# A nanobody at the surface of a DUF4258 domain-containing protein

We start with a nanobody that lays all three of its CDR loops against the target, a DUF4258 domain-containing protein.

Target sequence: MAVLKKIHEFGKRNRIEFTHHARLRMYKRGISAEDIRECLLKGRIVESHPNDRPYPSYLLFLEDKYLYTVCAVAETKIYIITAYYP

Starting nanobody: QVQLVESGGGSVQAGGSLRLSCAASGQTSDIEGMGWFRQAPGKEREGVAALNTLTGSTYYADSVKGRFTVSLDNAKNTVYLQMNSLKPEDTALYYCAAAEQPFRPSLGPVPGAYWGQGTQVTVSA

Modelled complex:
């Protein structure tokens, strides 16, 4: 299964976990959890880091909102590591 | 405030190796990216290598891929640049940079990045 399909499925099923760091940075930057979910559902992968530990990590870009999301893709969920506007 | 202190620069012959260090101190908890830039006389500053401090993801300029390795020691808040197979064109003043969001060498850090004062690397033919 392509990684993007896996990310879309986790977004659809709301299998999303926000790290404490991500929540603080999202609050400071005015990014909502719904913005993140939209990025998972509609965004493009612009960086792939399949060898990152403990899980592969990806940078997604949602053009509509000019939003970047850094996520780590585990077996059963996605972790949101940070998010930011350029 | 974050302060960055570089070390490890010097002179070597082509084919040699050097390891640069950059120790970060101060309010480092907001830093999401760290990396290295360089500037040769008469040239624009260019990105060399960077890493995402949260995920460990690394980025390299094409001119250094396979020769340079960037790494982070979280316990010491120190980023390293291992430079192998050095060439005369690697001669430059090398700067450590840190930013409150991840960055790539080609795009540079965002405004408000912290910079070290630089350490000179000289590679003779």
């Amino acid at each position: 299964m392509a990684v993007l399909k896996k990310i879309h499925e986790f977004g659809k099923r709301n299998r999303i976990e926000f790290t404490h760091h991500a929540r603080l940075r999202m609050y400071k930057r005015g990014i909502s959890a719904e913005d993140i979910r939209e990025c998972l559902l509609k965004g493009r992968i612009v960086e792939s880091h399949p060898n990152d530990r403990p899980y592969p990590s990806y940078l997604l870009f949602l053009e509509d909102k000019y939003l970047y999301t850094v996520c780590a893709v585990a077996e059963t969920k996605i972790y949101i590591i940070t998010a930011y506007y350029p | 405030q974050v302060q960055l202190v570089e070390s490890g620069g010097g002179s070597v012959q082509a084919g040699g190796s050097l390891r640069l260090s950059c120790a970060a101190s101060g309010q480092t908890s907001d830093i999401e990216g760290m990396g290295w830039f360089r500037q040769a006389p008469g040239k624009e500053r260019e990105g060399v290598a960077a890493l995402n401090t949260l995920t460990g993801s690394t980025y390299y300029a094409d001119s250094v891929k396979g020769r340079f390795t960037v790494s982070l020691d979280n316990a010491k808040n120190t980023v390293y640049l291992q430079m192998n197979s050095l060439k005369p064109e690697d001669t430059a003043l090398y700067y450590c940079a840190a930013a409150e969001q991840p960055f790539r060498p080609s795009l540079g850090p965002v405004p408000g990045a912290y910079w070290g004062q630089g350490t000179q690397v000289t590679v003779s033919a």

Numbering runs sequentially along each chain, with no antibody scheme. Every structure and every shift in binding here comes from a computer model, and none is measured.

In CDR1, the binder's Asp30 forms salt bridges with Arg25 and Lys28 on a target helix. Binder Glu32 pairs with target Arg25 and Arg29 and hydrogen-bonds to His21 and Thr82. In CDR2, Leu54 rests against target His21, Ile81 and Thr82, with Thr55 beside it, while binder Ser57 and Tyr59 reach the stretch around target His49. CDR3 brings Glu100 to the target's arginines, Gln101 and Pro102 to its Tyr84, and Arg104 to its Glu47.

Each mutant is made from the best design so far, the parent sequence, and is compared with it.

## The CDR2 and CDR3 contacts

Our first mutant combines L54I, S57N, E100D and Q101R, and it ranks better. Ile54 keeps leucine's partners. Asn57 leaves target His49, settles against Asp52 and hydrogen-bonds to the backbone of Arg53, while binder Tyr59 switches from target Glu47 to Asp52. The shorter Asp100 lets go of target Arg25 but keeps a backbone hydrogen bond to Arg29. Arg101 stays on target Tyr84 and reaches the backbone of Tyr85. The new backbone bonds may help, though no single change can take the credit. All four are carried forward.

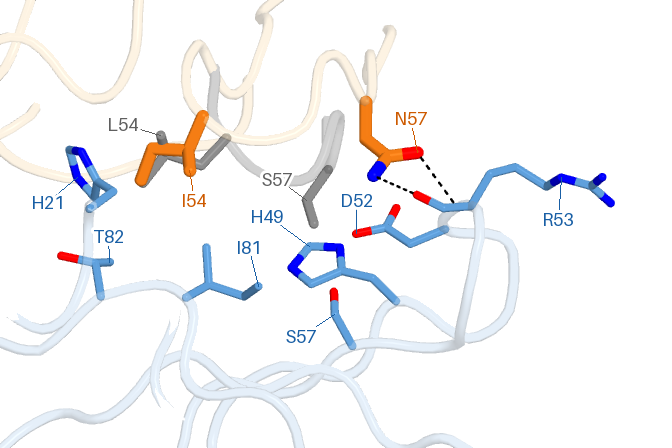
L54I and S57N near target His21, Ile81, Asp52 and Arg53, with old side chains gray, new ones orange and target residues blue. Here and below, any dashes link polar atoms that lie close in one sampled model; only those that persist from model to model count as bonds in the text.

With P105R, in CDR3, the mutant is predicted to bind far more weakly. The proline has no steady contact, whereas the arginine lies against target Glu47 and makes hydrogen bonds involving backbone atoms there and at Ser48. Across the interface, however, binder Ile54 loses target Thr82, and Asn57 loses the Arg53 backbone. The local gain may come at the cost of CDR2's fit. The parent sequence stays.

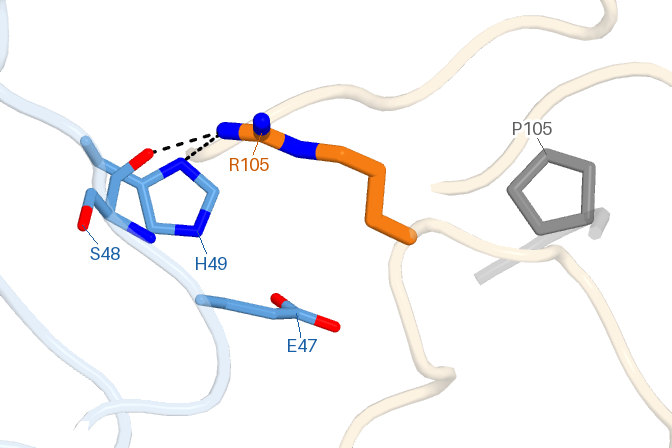
P105R beside target Glu47, Ser48 and His49, with the old binder laid onto the new pose.

Y59L ranks far worse. Tyrosine offers a ring to target His49 and a hydrogen bond to Asp52, while leucine has neither ring nor hydroxyl and touches Glu47 instead. Binder Ile54 and Thr55 also slip off target Thr82 and Ile81 respectively, suggesting that the tyrosine helps seat the whole loop.

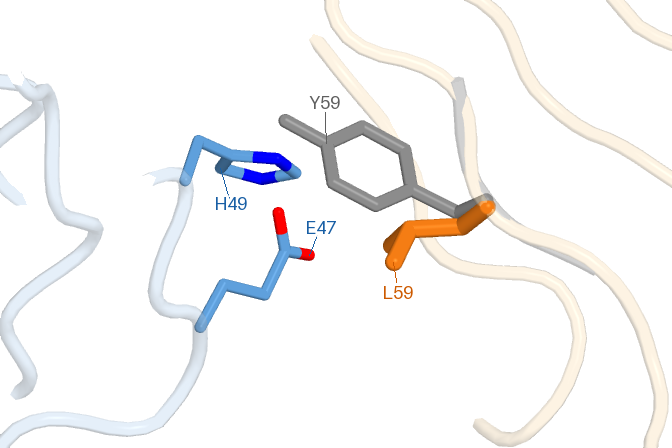
Y59L near target Glu47 and His49, with the old binder laid onto the new pose.

Pairing S29Q in CDR1 with D100Q gives much weaker predicted binding. Both positions keep their backbone hydrogen bonds, to target Arg25 and Arg29 respectively, but binder Arg101 loses its bond to Tyr85. Removing a negative charge beside a basic helix may also hurt, although we cannot separate the two changes.

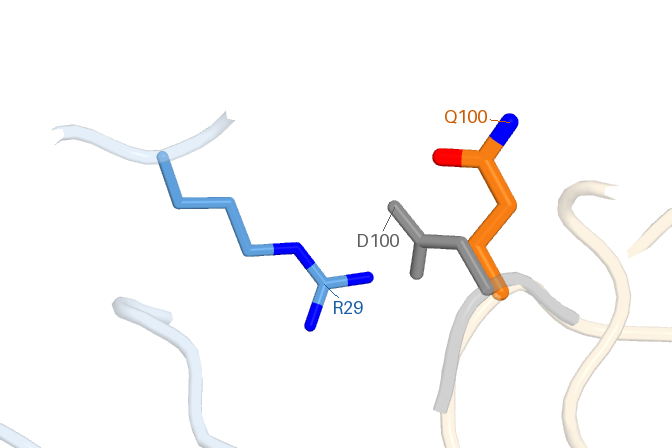
D100Q beside target Arg29.

## Around target His21 and Tyr84

Next come E32Q and Y59I, which together rank far worse. The model finds no reliable placement for this mutant, so we can reason only from the parent sequence. Glutamine lacks the charge that Glu32 offers target Arg25 and Arg29, and isoleucine cannot replace Tyr59's hydrogen bond to Asp52. Either loss could matter.

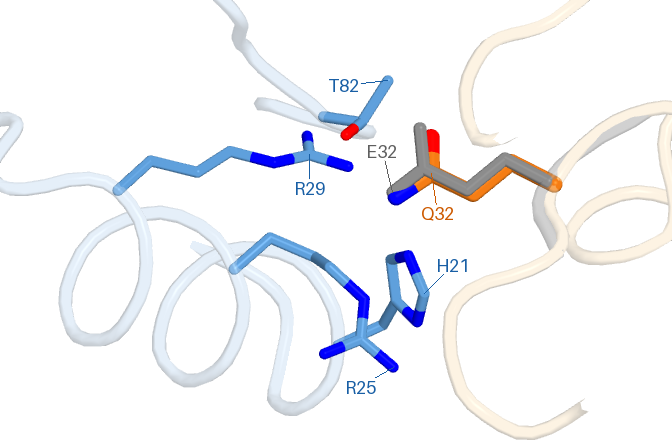
E32Q among target His21, Arg25, Arg29 and Thr82, with the mutant laid onto the earlier design's pose.

I54T, on its own, is predicted to bind much more weakly, and its position on the target becomes uncertain. Isoleucine fills the patch formed by target His21, Ile81 and Thr82. Threonine is similarly branched but smaller and polar, so the patch probably needs nonpolar bulk, which leucine also supplies.

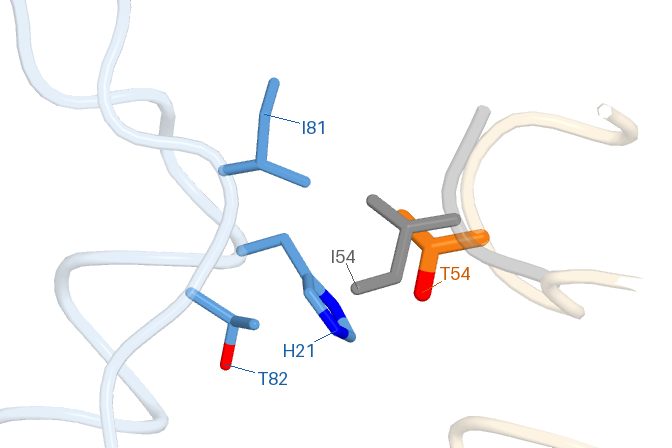
I54T against target His21, Ile81 and Thr82.

The R101S mutant ranks far worse, again without a dependable pose. Arginine lays its long chain on target Tyr84 and hydrogen-bonds to the Tyr85 backbone. Serine is probably too short for either job.

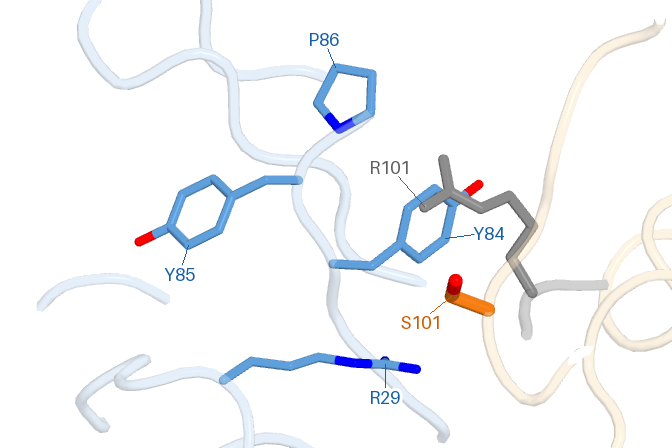
R101S near target Arg29, Tyr84, Tyr85 and Pro86.

When D30G accompanies I54T, the mutant ranks much worse and cannot be placed with confidence. Glycine removes the acid that pairs with target Arg25 and Lys28. But I54T does comparable harm alone, so we learn little about Asp30 itself.

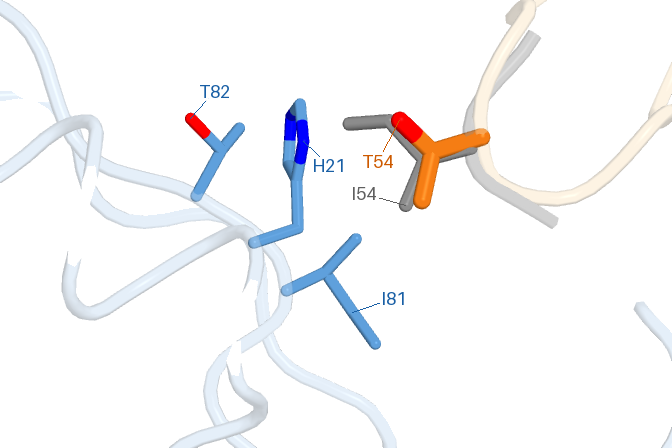
I54T with target His21, Ile81 and Thr82 around it.

T55V with R101Y is predicted to bind far more weakly, and no clear arrangement emerges. Valine is close to threonine in shape and might seem suited to its partner, target Ile81. Tyrosine at 101 could in principle stack on target Tyr84, but its rigid ring may not reach the Tyr85 backbone as arginine does. Neither effect is isolated.

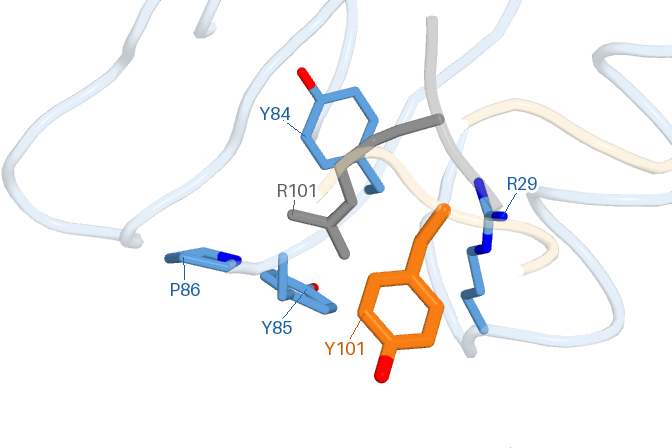
R101Y near target Arg29, Tyr84, Tyr85 and Pro86.

At the same CDR3 position, R101P ranks far worse, with the complex left uncertain. Proline has no hydrogen-bond donor for target Tyr85 and little reach toward Tyr84, and it may also bend the loop unfavorably.

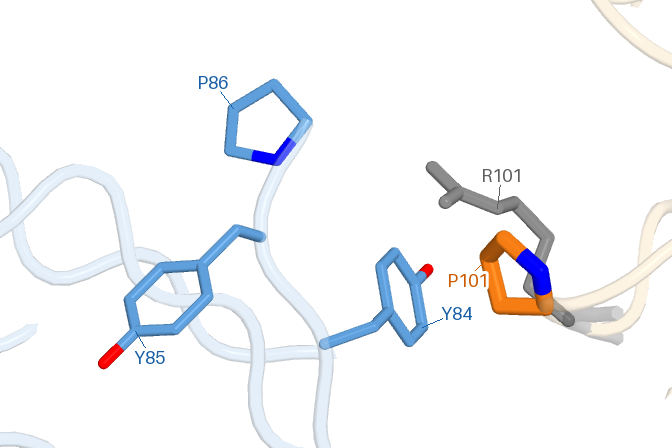
R101P beside target Tyr84, Tyr85 and Pro86, with the mutant laid onto the earlier design's pose.

## The target surface from Glu47 to Arg53

Y59F removes only a hydroxyl, and the mutant is predicted to bind far more weakly. No trustworthy pose remains. Phenylalanine keeps the ring that lies against target His49 but cannot hydrogen-bond to Asp52. Taken with the leucine result, this suggests that the hydroxyl matters and that nonpolar bulk is insufficient here.

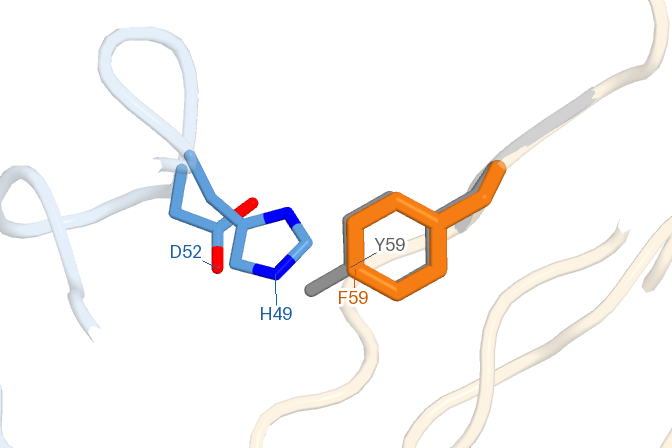
Y59F near target His49 and Asp52, with the mutant laid onto the earlier design's pose.

A mutant carrying E32L, I54N, N57K and D100K ranks far worse and finds no settled position. It removes two acids facing the target's basic helix, putting a positive lysine near Arg29. It also places a polar amide against target Ile81 and replaces the asparagine that bonds to the Arg53 backbone. Any of these could contribute.

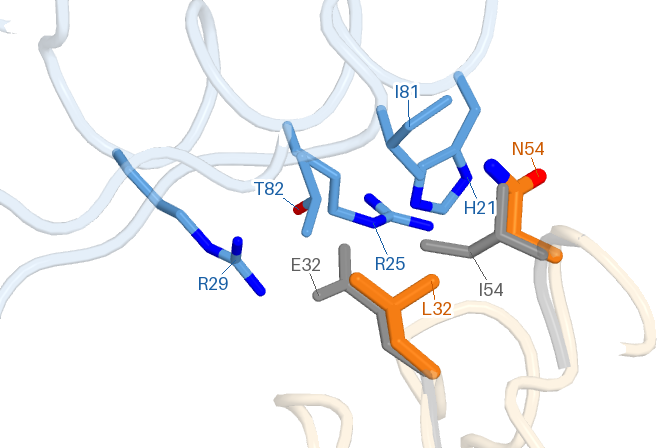
E32L and I54N among target His21, Arg25, Arg29, Ile81 and Thr82, with the mutant laid onto the earlier design's pose.

Combine I54S with R104L, and predicted binding is much weaker, with no convincing pose. Leucine cannot reproduce Arg104's salt bridge to target Glu47 or its hydrogen bond to His49. Yet serine at 54 is even smaller than the threonine we have seen, and it might account for the drop by itself.

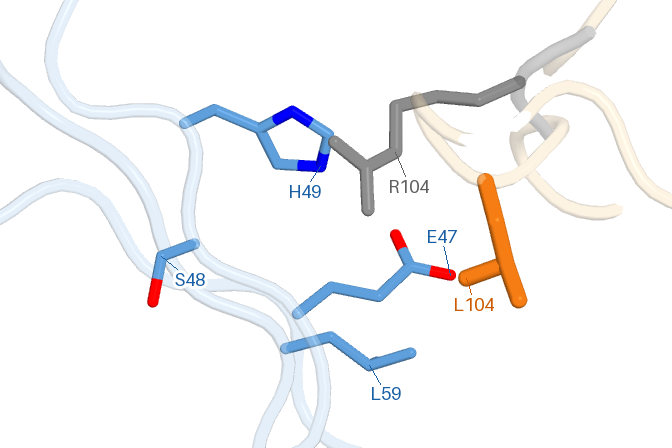
R104L near target Glu47, Ser48, His49 and Leu59, with the mutant laid onto the earlier design's pose.

S29T plus N57Y ranks far worse, and the model is unsure where it sits. Ser29 binds target Arg25 through its backbone, which threonine could do too. Tyrosine is the larger change, and it may crowd the spot where compact Asn57 meets target Asp52 and Arg53, though that remains an inference.

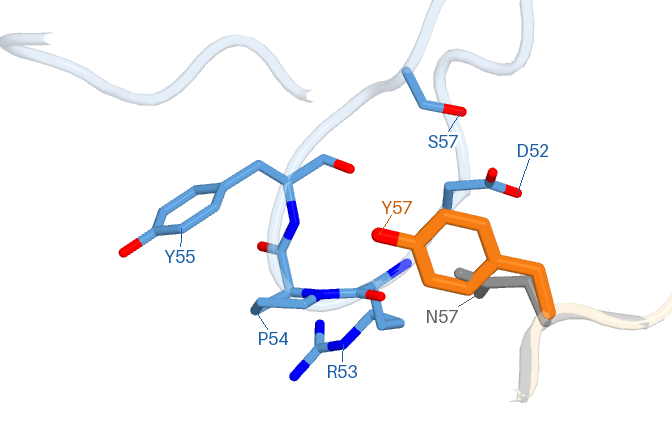
N57Y beside target Asp52, Arg53, Pro54, Tyr55 and Ser57, with the mutant laid onto the earlier design's pose.

## CDR3 and the neighboring loops

R101K preserves the positive charge and is predicted to bind far more weakly. Here we do have a pose: lysine still lies on target Tyr84, but the hydrogen bond to the Tyr85 backbone is gone. Alongside serine, tyrosine and proline, this points to arginine's reach and its broad, hydrogen-bonding guanidinium group as the useful features.

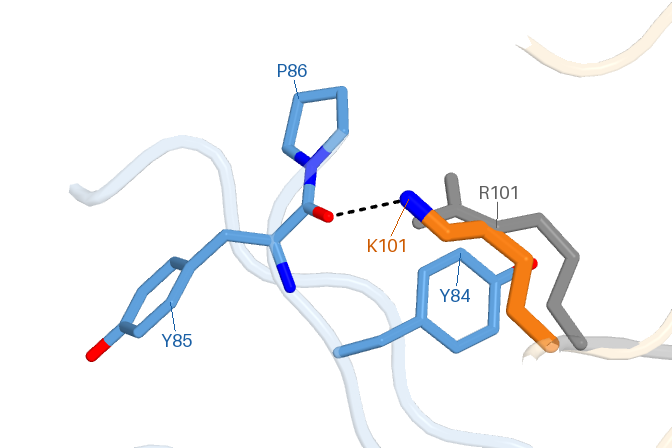
R101K beside target Tyr84, Tyr85 and Pro86.

Together, N52S, N57S, D100E and P111N rank much worse and yield no reliable complex. Positions 57 and 100 return to their starting residues, which may cost the bond to target Arg53. Binder Asn52 and Pro111 have no steady target contacts, so any effect from them would probably come through loop shape.

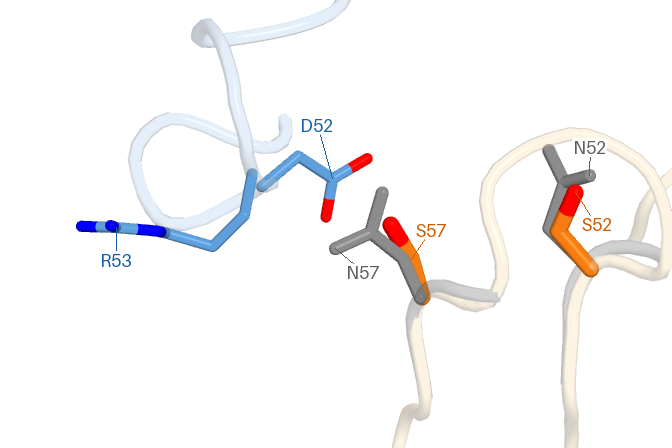
N57S and N52S near target Asp52 and Arg53, with the mutant laid onto the earlier design's pose.

For T55N, N57D, Y59A and P102A, the prediction is far weaker binding and an uncertain placement. Asp57 would put a negative charge against target Asp52, just as Ala59 removes the ring and hydroxyl that engage it. The other changes alter residues resting on target Ile81 and Thr82. Losing Tyr59 may be enough, but the effects are entangled.

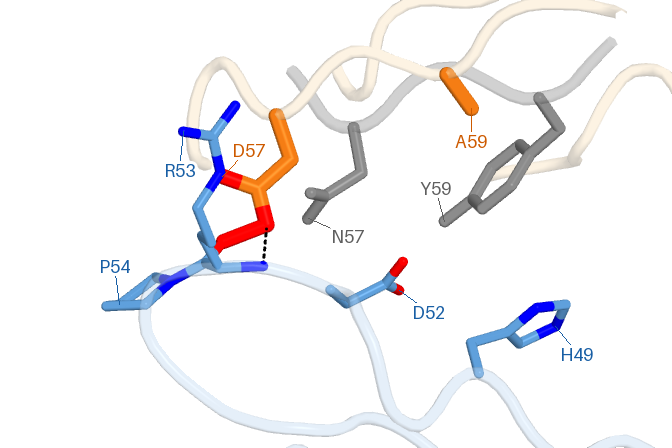
N57D and Y59A near target His49, Asp52, Arg53 and Pro54.

S106G, in CDR3, ranks better. Neither serine nor glycine makes a steady contact with the target, and the only difference in contacts is that binder Glu32 loses its salt bridge to target Arg25. That does not explain the gain. Glycine may let the loop adopt a more comfortable backbone shape. This mutant becomes the parent sequence.

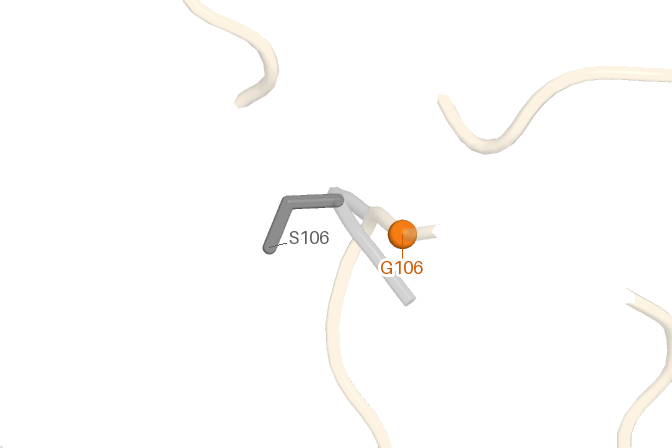
S106G, with no target residue close enough to be drawn.

On that background, E32D with P105R is predicted to bind more tightly. The shorter Asp32 keeps the hydrogen bonds to target His21 and Thr82 and pairs with Arg25 instead of Arg29, while binder Asp30 gives up Arg25 and keeps Lys28. Arg105 rests on target Glu47 and hydrogen-bonds to it through its own backbone, and binder Arg104 gains a contact with target Leu59.

Recall that P105R alone ranks far worse in the earlier parent sequence. This time the CDR2 contacts hold. Gly106 or Asp32 may help accommodate the arginine, but we cannot tell which, or whether Arg105 itself is a benefit. Both changes are kept.

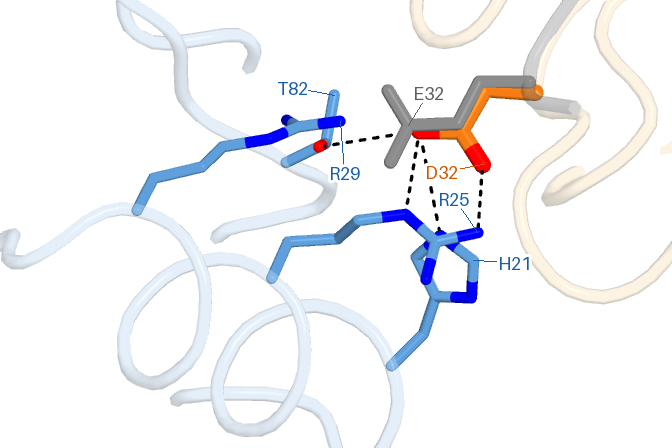
E32D among target His21, Arg25, Arg29 and Thr82.

## The interface as a whole

This last mutant is the best design overall. It carries E32D, L54I, S57N, E100D, Q101R, P105R and S106G, has a confidently modelled interface, and ranks far better than the start.

Final nanobody: QVQLVESGGGSVQAGGSLRLSCAASGQTSDIDGMGWFRQAPGKEREGVAALNTITGNTYYADSVKGRFTVSLDNAKNTVYLQMNSLKPEDTALYYCAAADRPFRRGLGPVPGAYWGQGTQVTVSA

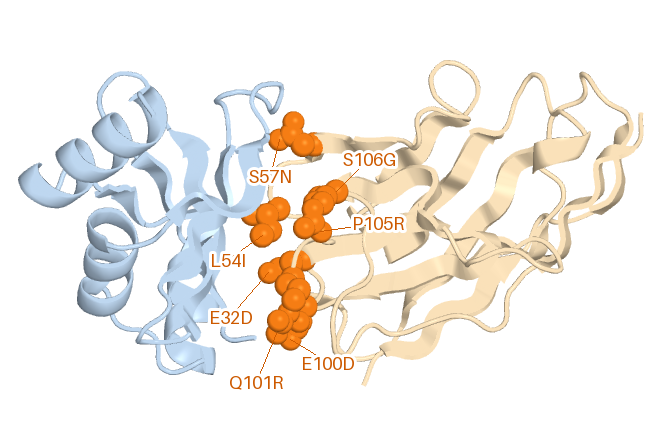
The whole final complex, with the target pale blue, the binder pale orange and side chains that differ from the start shown as orange spheres.

So what does this target want? The predictions favor three side chains most clearly, because each is tested alone. Binder position 54 needs nonpolar bulk, as in isoleucine, against target His21, Ile81 and Thr82. Position 59 needs tyrosine, with a ring for target His49 and a hydroxyl for Asp52. Position 101 does best with arginine, lying on target Tyr84 and bonding to the Tyr85 backbone.

Around these, the predictions favor complementary charges, though the evidence comes from combined changes. Binder acids at 30, 32 and 100 face the target's Arg25, Lys28 and Arg29, and Arg104 pairs with its Glu47. A compact, neutral Asn57 fits beside target Asp52 and Arg53. Glycine is preferred over serine at 106, and Arg105 is supported only in the company of Gly106 and Asp32.

The predictions argue against small polar residues at 54 and, more tentatively, against removing the binder's acids. They also warn against seemingly mild swaps, such as phenylalanine at 59 or lysine at 101, that keep the ring or the charge but give up a hydrogen bond.